A tyrosine on a β-strand of holo-[acyl-carrier-protein] synthase from Nitrosomonas eutropha marks the site for our nanobody. Two acidic residues lie near its ring, and farther along, a helix and another strand form a hydrophobic patch.

Target sequence: MIYGIGTDLVDPARIAGSLERYGERFARRVLADSEWSEYVRQTRPEVFLAKRFAAKEAFSKAVGTGLRTPVMFGNIAVQHDTQGKPYFEFHQELIDWIGQRGIVSHHLSISDELTLASAFVVLEK

Starting nanobody: QLQLVESGGGLVQAGGSMRLSCAASRNIFGHLVGWHRQAPGKQRELVAKILYDGTDYADSVKGRFTISRDNTKNTVYLQMNSLKVEDTAVYYCAARLPNRIVAYWGQGTQVTVSS

Co-folded model of the target and the binder:
């Protein structure tokens, strides 16, 4: 049974602008600690961050609260399997919060082009 | 239900090696399987994870620990080399399908590294 859905669209150029203005403070706000080593290896950090931003915003919309503690960017990591399929990993605080709402599984899809990153999240109960 | 049983823990001197096993009650290929540890007074932390052929490690154990699996035995291993006193902890195995929120956990196995 579907609990909620969320989608988000992000222009990598706007992410690039935020990186220029705020430096690594911006990336630290978008990423969980477990995502940092992958981030620093990126040749296109604005595209990487745009995809992560979109995924986490889509999640926040799917749960229905937007970004409010414990639904915060730092509590959400995006990981990929060996075939490139994305999935979420959550900090324990957020796992507990999600479980209290009867949510048992998620589905995440991420796409990007030169001017757009998009994410789509479905949550099941 | 999926049941996980850890084994292989015990006492080892610093610089030594130890292999932990996580035996699953059924096939866990396709599950994200992780080794976590919790030292006294500390939060549980991820040490290593495996999903299909992909592995990842905490910085504190890179180059010293290796996660692997034997699908014929439904078992995931953690090979721990060059052990340090700070590796002392209860080690837990956890498994979930990547799209699941809550993992199944084992009861844990104690690893004690003495100087």

Every structure and binding outcome here is computed, and none is measured. Residues are numbered sequentially along each chain, without an antibody numbering scheme.

That tyrosine is the target's Y87, and the binder's L32, L51 and P98 start out against it, while CDR3 makes backbone hydrogen bonds to the target's V104 and H106. Each step modifies the incumbent, the best design so far.

## Step 1: K49S and R96E

The binder's K49, in CDR2, forms a salt bridge with target E89, and R96, in CDR3, hydrogen-bonds to the backbone of target F88. Does K49S with R96E strengthen, weaken or preserve binding?

Prediction: Weakens it greatly, by this estimate.

No reliable bound pose emerges. Serine cannot form the salt bridge and glutamate brings negative charge near target E89, so either substitution could be responsible.

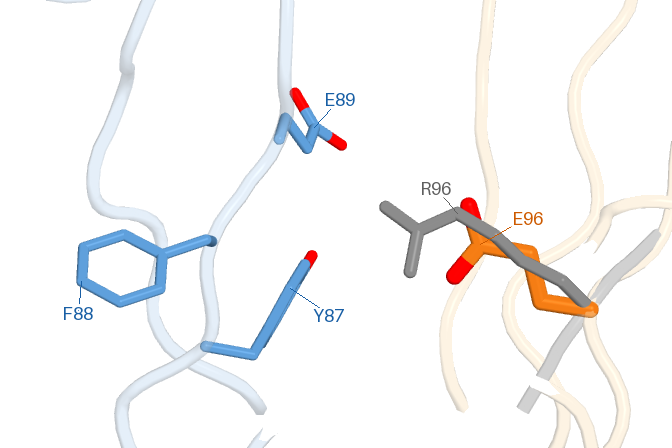
R96E overlaid on the earlier pose near target Y87, F88 and E89, with the old side chain gray, the new one orange and target residues blue. Here and below, any dashes link polar atoms that lie close in one sampled model; the description keeps to bonds found in a majority of the models.

## Step 2: R100M

In CDR3, R100 rests against target V104. What does R100M mean for target engagement?

Prediction: Probably no real change.

Methionine keeps the contact, suggesting that a long, flexible side chain serves here without a charge. The starting design remains the incumbent.

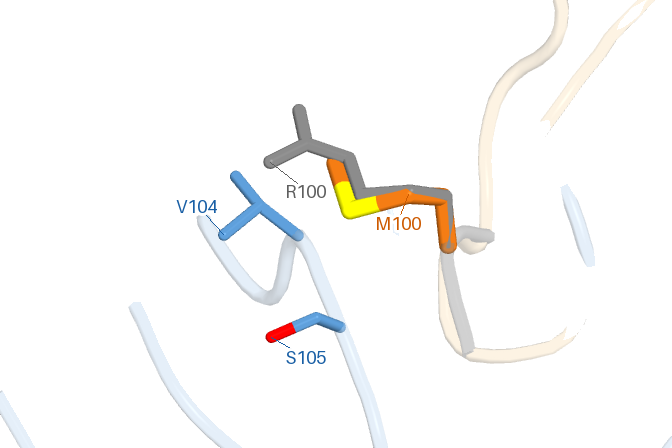
R100M beside target V104 and S105.

## Step 3: L32Y

L32, in CDR1, leans on target Y87. Does L32Y improve binding, or is it a liability?

Prediction: It's a serious liability.

The nanobody can no longer be placed with confidence. A second aromatic ring may be too bulky for the space beside the target's tyrosine.

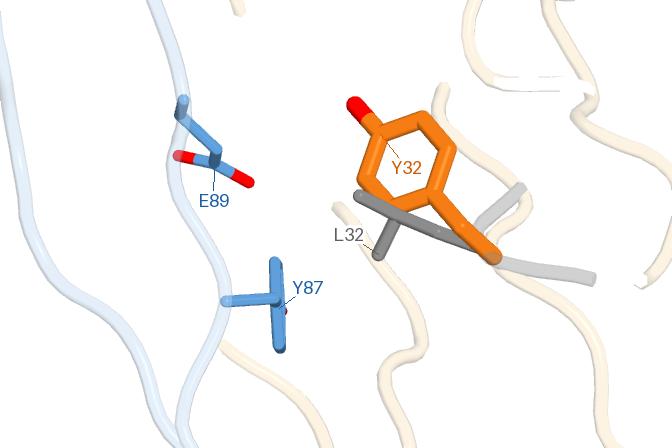
L32Y overlaid on the earlier pose, with target Y87 and E89.

## Step 4: I101V

I101, in CDR3, sits in the hydrophobic patch, touching target F90, I95, I98, I103, V104 and S105. Is the effect of I101V on affinity positive, negative or null?

Prediction: Positive, and this variant becomes the incumbent.

Valine gives up target F90 and S105 but keeps the rest, including the backbone bond to V104. The binder's N99 now meets target H107, and R100 takes over one of its hydrogen bonds to target H106. Losing one carbon may let the loop settle more comfortably.

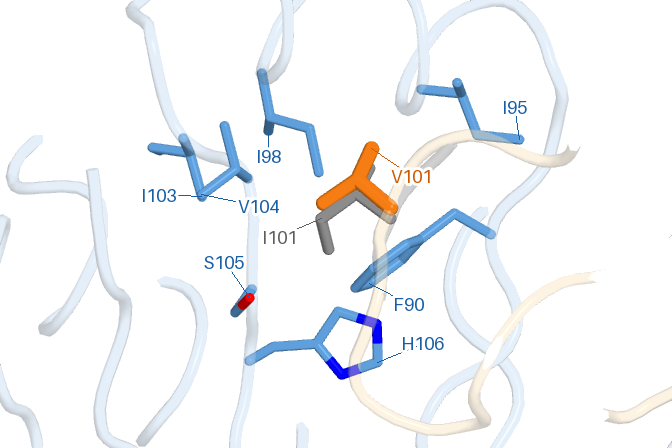
I101V among target F90, I95, I98, I103 and V104.

## Step 5: G54I

G54, in CDR2, only grazes target T82. Would G54I be a step backward?

Prediction: Yes, binding worsens sharply.

Isoleucine contacts target D81 and T82, while the binder's Y52 shifts from D81 to T82. The two large side chains may be competing for space.

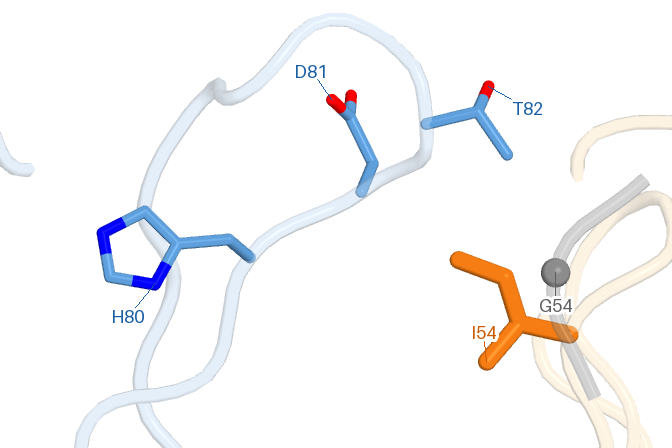
G54I beside target H80, D81 and T82.

## Step 6: G54I and R100M

G54 skims target T82, while the incumbent's R100 touches target V104 and hydrogen-bonds to S105 and H106. Is the variant with G54I and R100M a tighter or a looser binder?

Prediction: Looser.

I54 again meets target D81 and T82, and M100 makes only glancing contact. The loss is smaller than with G54I alone, for reasons the contacts leave unclear.

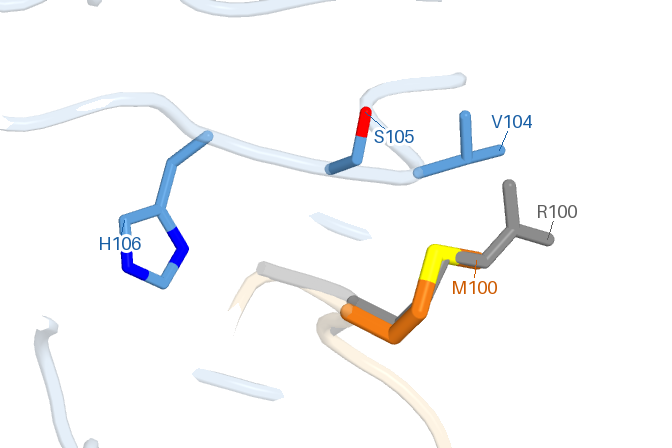
R100M beside target V104, S105 and H106.

## Step 7: F29G and G54I

F29, in CDR1, has no lasting contact with the target, and G54 just reaches target T82. Does F29G with G54I strengthen, weaken or preserve binding?

Prediction: Weakens it, by this estimate.

I54 lies against target D81 and T82, and G29 stays off the interface. F29G appears to soften the cost of G54I, though no contact explains how.

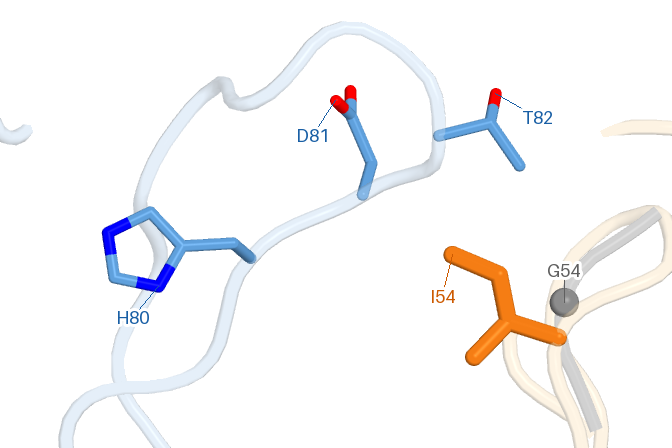
G54I with target H80, D81 and T82.

## Step 8: Y52F and V101I

Y52, in CDR2, lies against target D81, and V101 occupies the hydrophobic patch. What do Y52F and V101I together mean for engagement?

Prediction: Probably weaker engagement.

F52 keeps its contact. I101 regains target F90 and S105, and the binder's N99 and R100 largely return to their starting contacts. Undoing step 4 could account for the loss, although the missing hydroxyl may also matter.

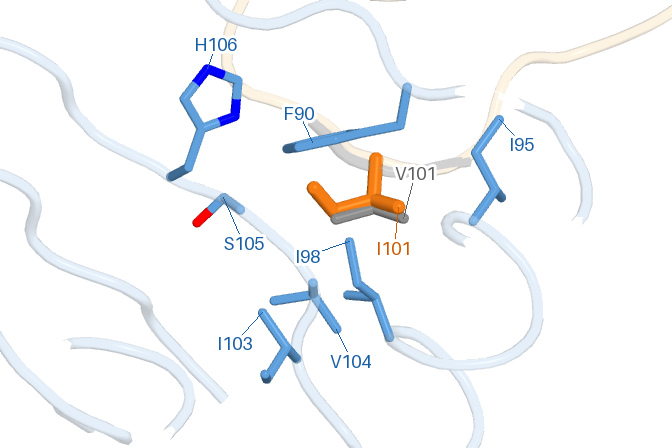
V101I among target F90, I95, I98, V104 and S105.

## Step 9: Y52R

The incumbent's Y52 touches the acidic target residue D81. Does Y52R improve binding, or is it a liability?

Prediction: It's a liability.

Arginine forms no salt bridge with target D81 and merely brushes T82, while CDR3 loses contact with target H107 and I103. An opposite charge probably helps only if the geometry lets it pair.

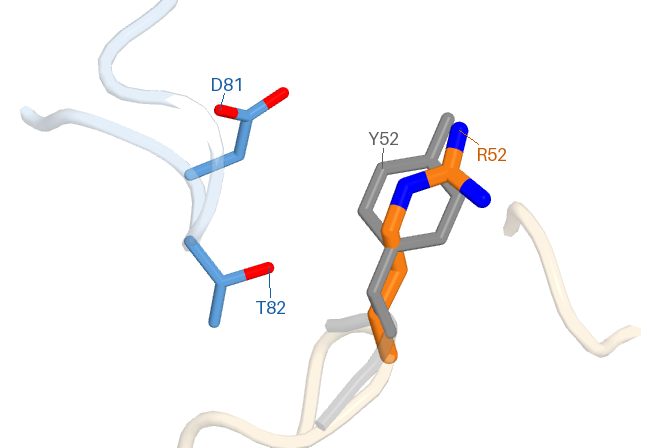
Y52R near target D81 and T82.

## Step 10: P98L

P98, in CDR3, presses against target Y87. Is the effect of P98L on affinity positive, negative or null?

Prediction: Negative.

Leucine still reaches that ring, but the binder's L51 loses it, and Y52 leaves target D81. Proline's compact, rigid shape may allow CDR2 and CDR3 to engage together.

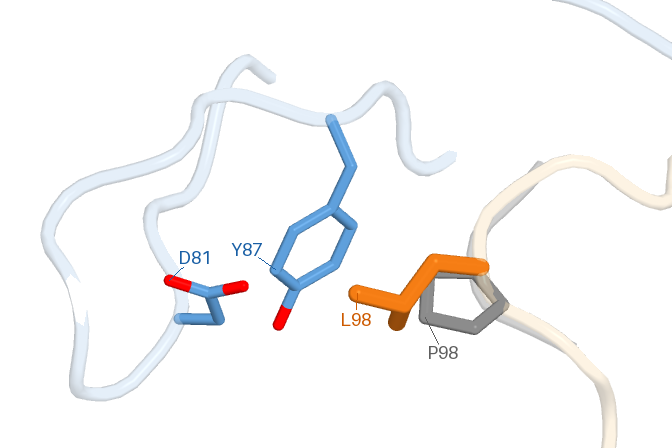
P98L with target D81 and Y87.

## Step 11: L32H

In the incumbent, L32 has only light contact with target Y87 and E89. Would L32H be a step backward?

Prediction: Yes, binding worsens drastically.

No convincing complex forms. As with tyrosine, a rigid ring bearing polar atoms seems to suit this space poorly, even though leucine's own contact is slight.

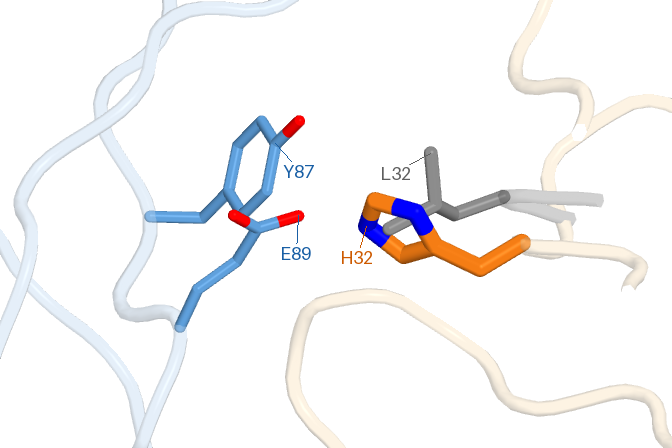
L32H near target Y87 and E89.

## Step 12: D53A and R100G

D53, in CDR2, brushes target T82, and R100 runs along target V104, S105 and H106. Do D53A and R100G make a tighter or a looser binder than the incumbent?

Prediction: Much looser.

The pose becomes uncertain. Glycine could make CDR3 too flexible, or aspartate could be needed to shape CDR2; this pairing cannot separate the two.

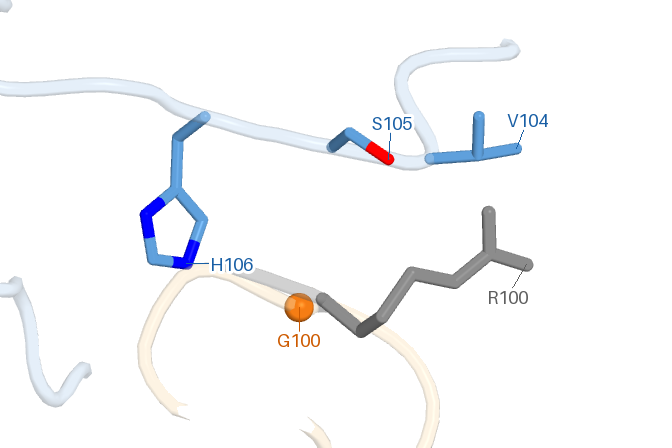
R100G overlaid on the earlier pose, with target V104, S105 and H106.

## Step 13: R100W and V101Y

R100 and V101 both touch target V104, and valine also nestles against target I95, I98 and I103. Does R100W with V101Y strengthen, weaken or preserve binding?

Prediction: Weakens it severely, by this estimate.

There is no dependable pose to inspect. If isoleucine is already a little large at 101, tyrosine plausibly overfills the patch, but tryptophan may share the blame.

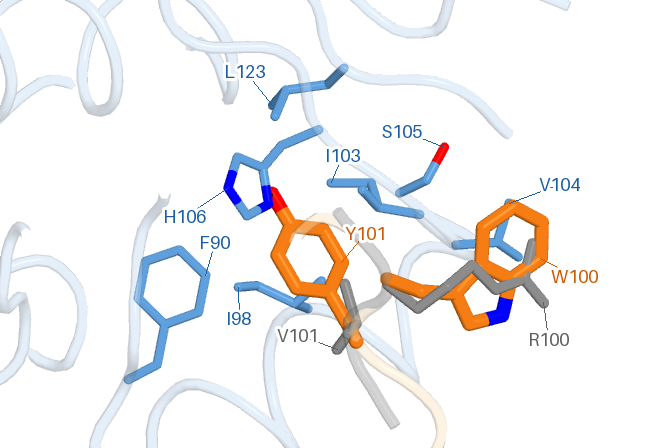
V101Y and R100W near target F90, I98, V104 and H106.

## Step 14: L32R and N99L

L32 grazes target Y87 and E89. N99, in CDR3, pairs its backbone with target H106 and touches H107. What do L32R and N99L mean for engagement?

Prediction: Probably far weaker engagement.

The nanobody finds no well-defined position. Arginine may be too large and polar for position 32, and leucine removes a polar group beside the target strand. Neither effect is isolated.

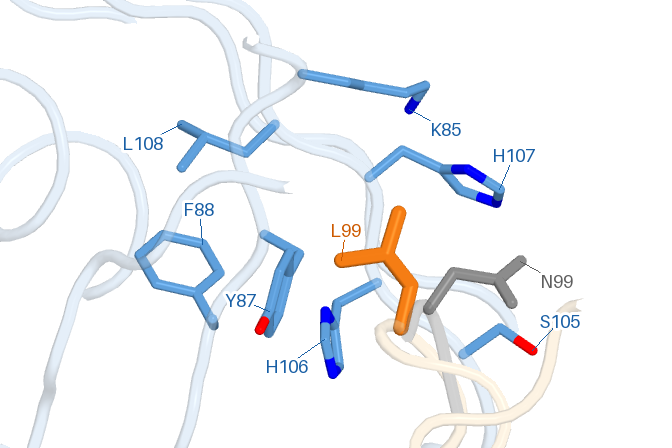
N99L overlaid on the earlier pose, near target Y87, F88, H106 and H107.

## Step 15: R100T and V101L

R100 hydrogen-bonds to target S105 and H106, while V101 fills the patch and bonds to the backbone of target V104. Does R100T with V101L improve binding, or is it a liability?

Prediction: It's a major liability.

No trustworthy pose results. Leucine lacks the β-branching of valine and isoleucine, which favors an extended backbone, though the shorter threonine at 100 could also be at fault.

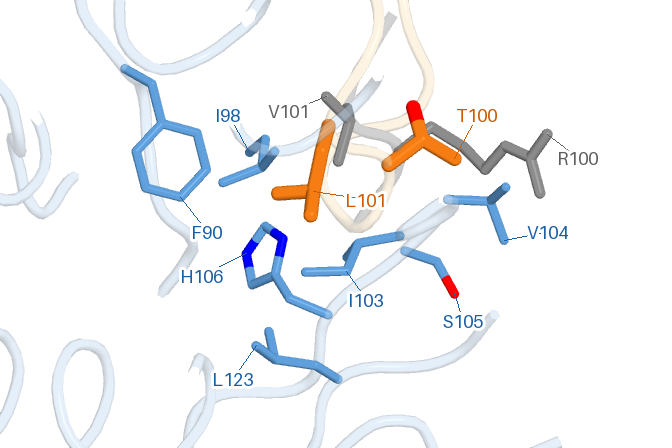
V101L and R100T near target F90, I98, V104 and H106.

## Step 16: R100M and V102Q

R100 contacts target V104 through H106, while V102, also in CDR3, just reaches target I95. Is the effect of R100M with V102Q on affinity positive, negative or null?

Prediction: Positive, and both substitutions join I101V in the incumbent.

M100 skims the strand, Q102 lightly touches target I95 and G99, and the binder's L32 settles against target E89. Glutamine may suit a partly exposed edge, but these contacts explain little. R100M was neutral alone only with I101 present, so the credit stays with the pair.

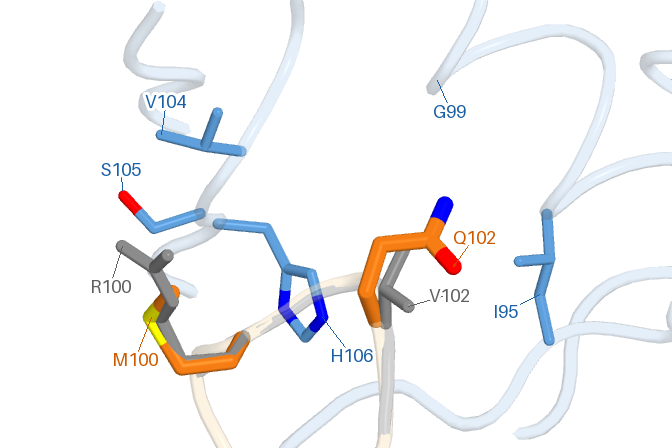
R100M and V102Q with target I95, G99, V104, S105 and H106.

## Step 17: Y52G and G54I

Y52 still rests on target D81, and G54 hardly reaches target T82. Would Y52G with G54I be a step backward?

Prediction: No, a step forward, and the pair is kept.

I54 covers target D81 and T82, G52 only brushes T82, and the binder's L32 regains firm contact with target Y87. G54I lost whenever Y52 was present, so removing the ring probably makes room for isoleucine. Y52G is untested alone, however, and the CDR3 background has also changed.

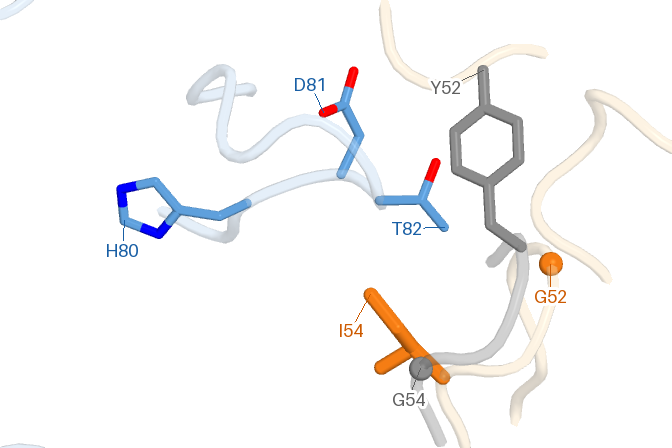
G54I and Y52G beside target H80, D81 and T82.

## Step 18: N99F

N99 now makes two hydrogen bonds with target H106. Relative to the incumbent, is N99F a tighter or a looser binder?

Prediction: Looser.

The bond between the two backbones survives, but the other disappears. A bulky, nonpolar ring probably fits this spot less well than asparagine's small amide.

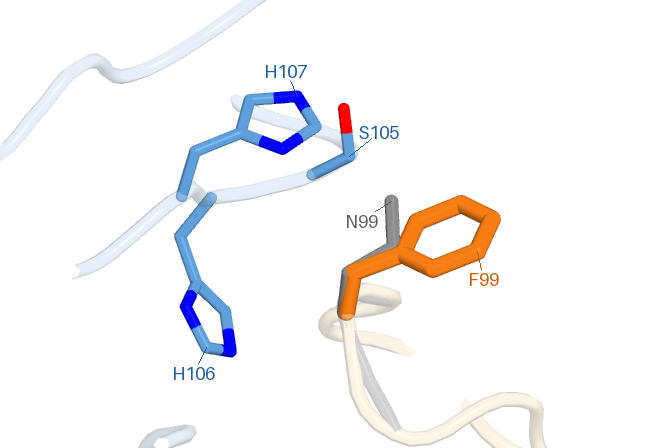
N99F beside target S105, H106 and H107.

## What this target wants

The best design comes from step 17 and carries Y52G, G54I, R100M, I101V and V102Q. It is predicted to bind far better than the start, with a confidently modelled interface.

Final nanobody: QLQLVESGGGLVQAGGSMRLSCAASRNIFGHLVGWHRQAPGKQRELVAKILGDITDYADSVKGRFTISRDNTKNTVYLQMNSLKVEDTAVYYCAARLPNMVQAYWGQGTQVTVSS

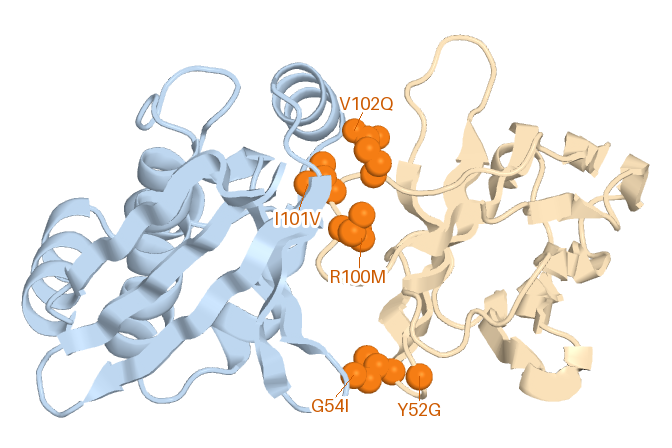
The final complex, with the target pale blue, the binder pale orange and side chains that differ from the start as orange spheres.

The predictions favor a CDR3 that pairs its backbone with target V104 and H106. At binder position 101, they prefer small, β-branched valine to isoleucine against target I95 and I98, and at 99 they prefer asparagine to a large hydrophobe. Position 100 accepts long, flexible arginine or methionine, the latter doing well alongside Q102. Variants with glycine, threonine or tryptophan at 100, or leucine or tyrosine at 101, fare badly, though all are double substitutions.

Around target Y87, the predictions favor compact nonpolar residues: the binder's L32 and P98, along with the unvaried L51. They argue against rings at 32, and against giving up both K49's salt bridge to target E89 and R96's hydrogen bond to target F88.

At target D81 and T82, they favor one bulky, uncharged side chain shared between binder positions 52 and 54. Isoleucine at 54 with glycine at 52 does best, while the same isoleucine beside Y52 is a combination to avoid.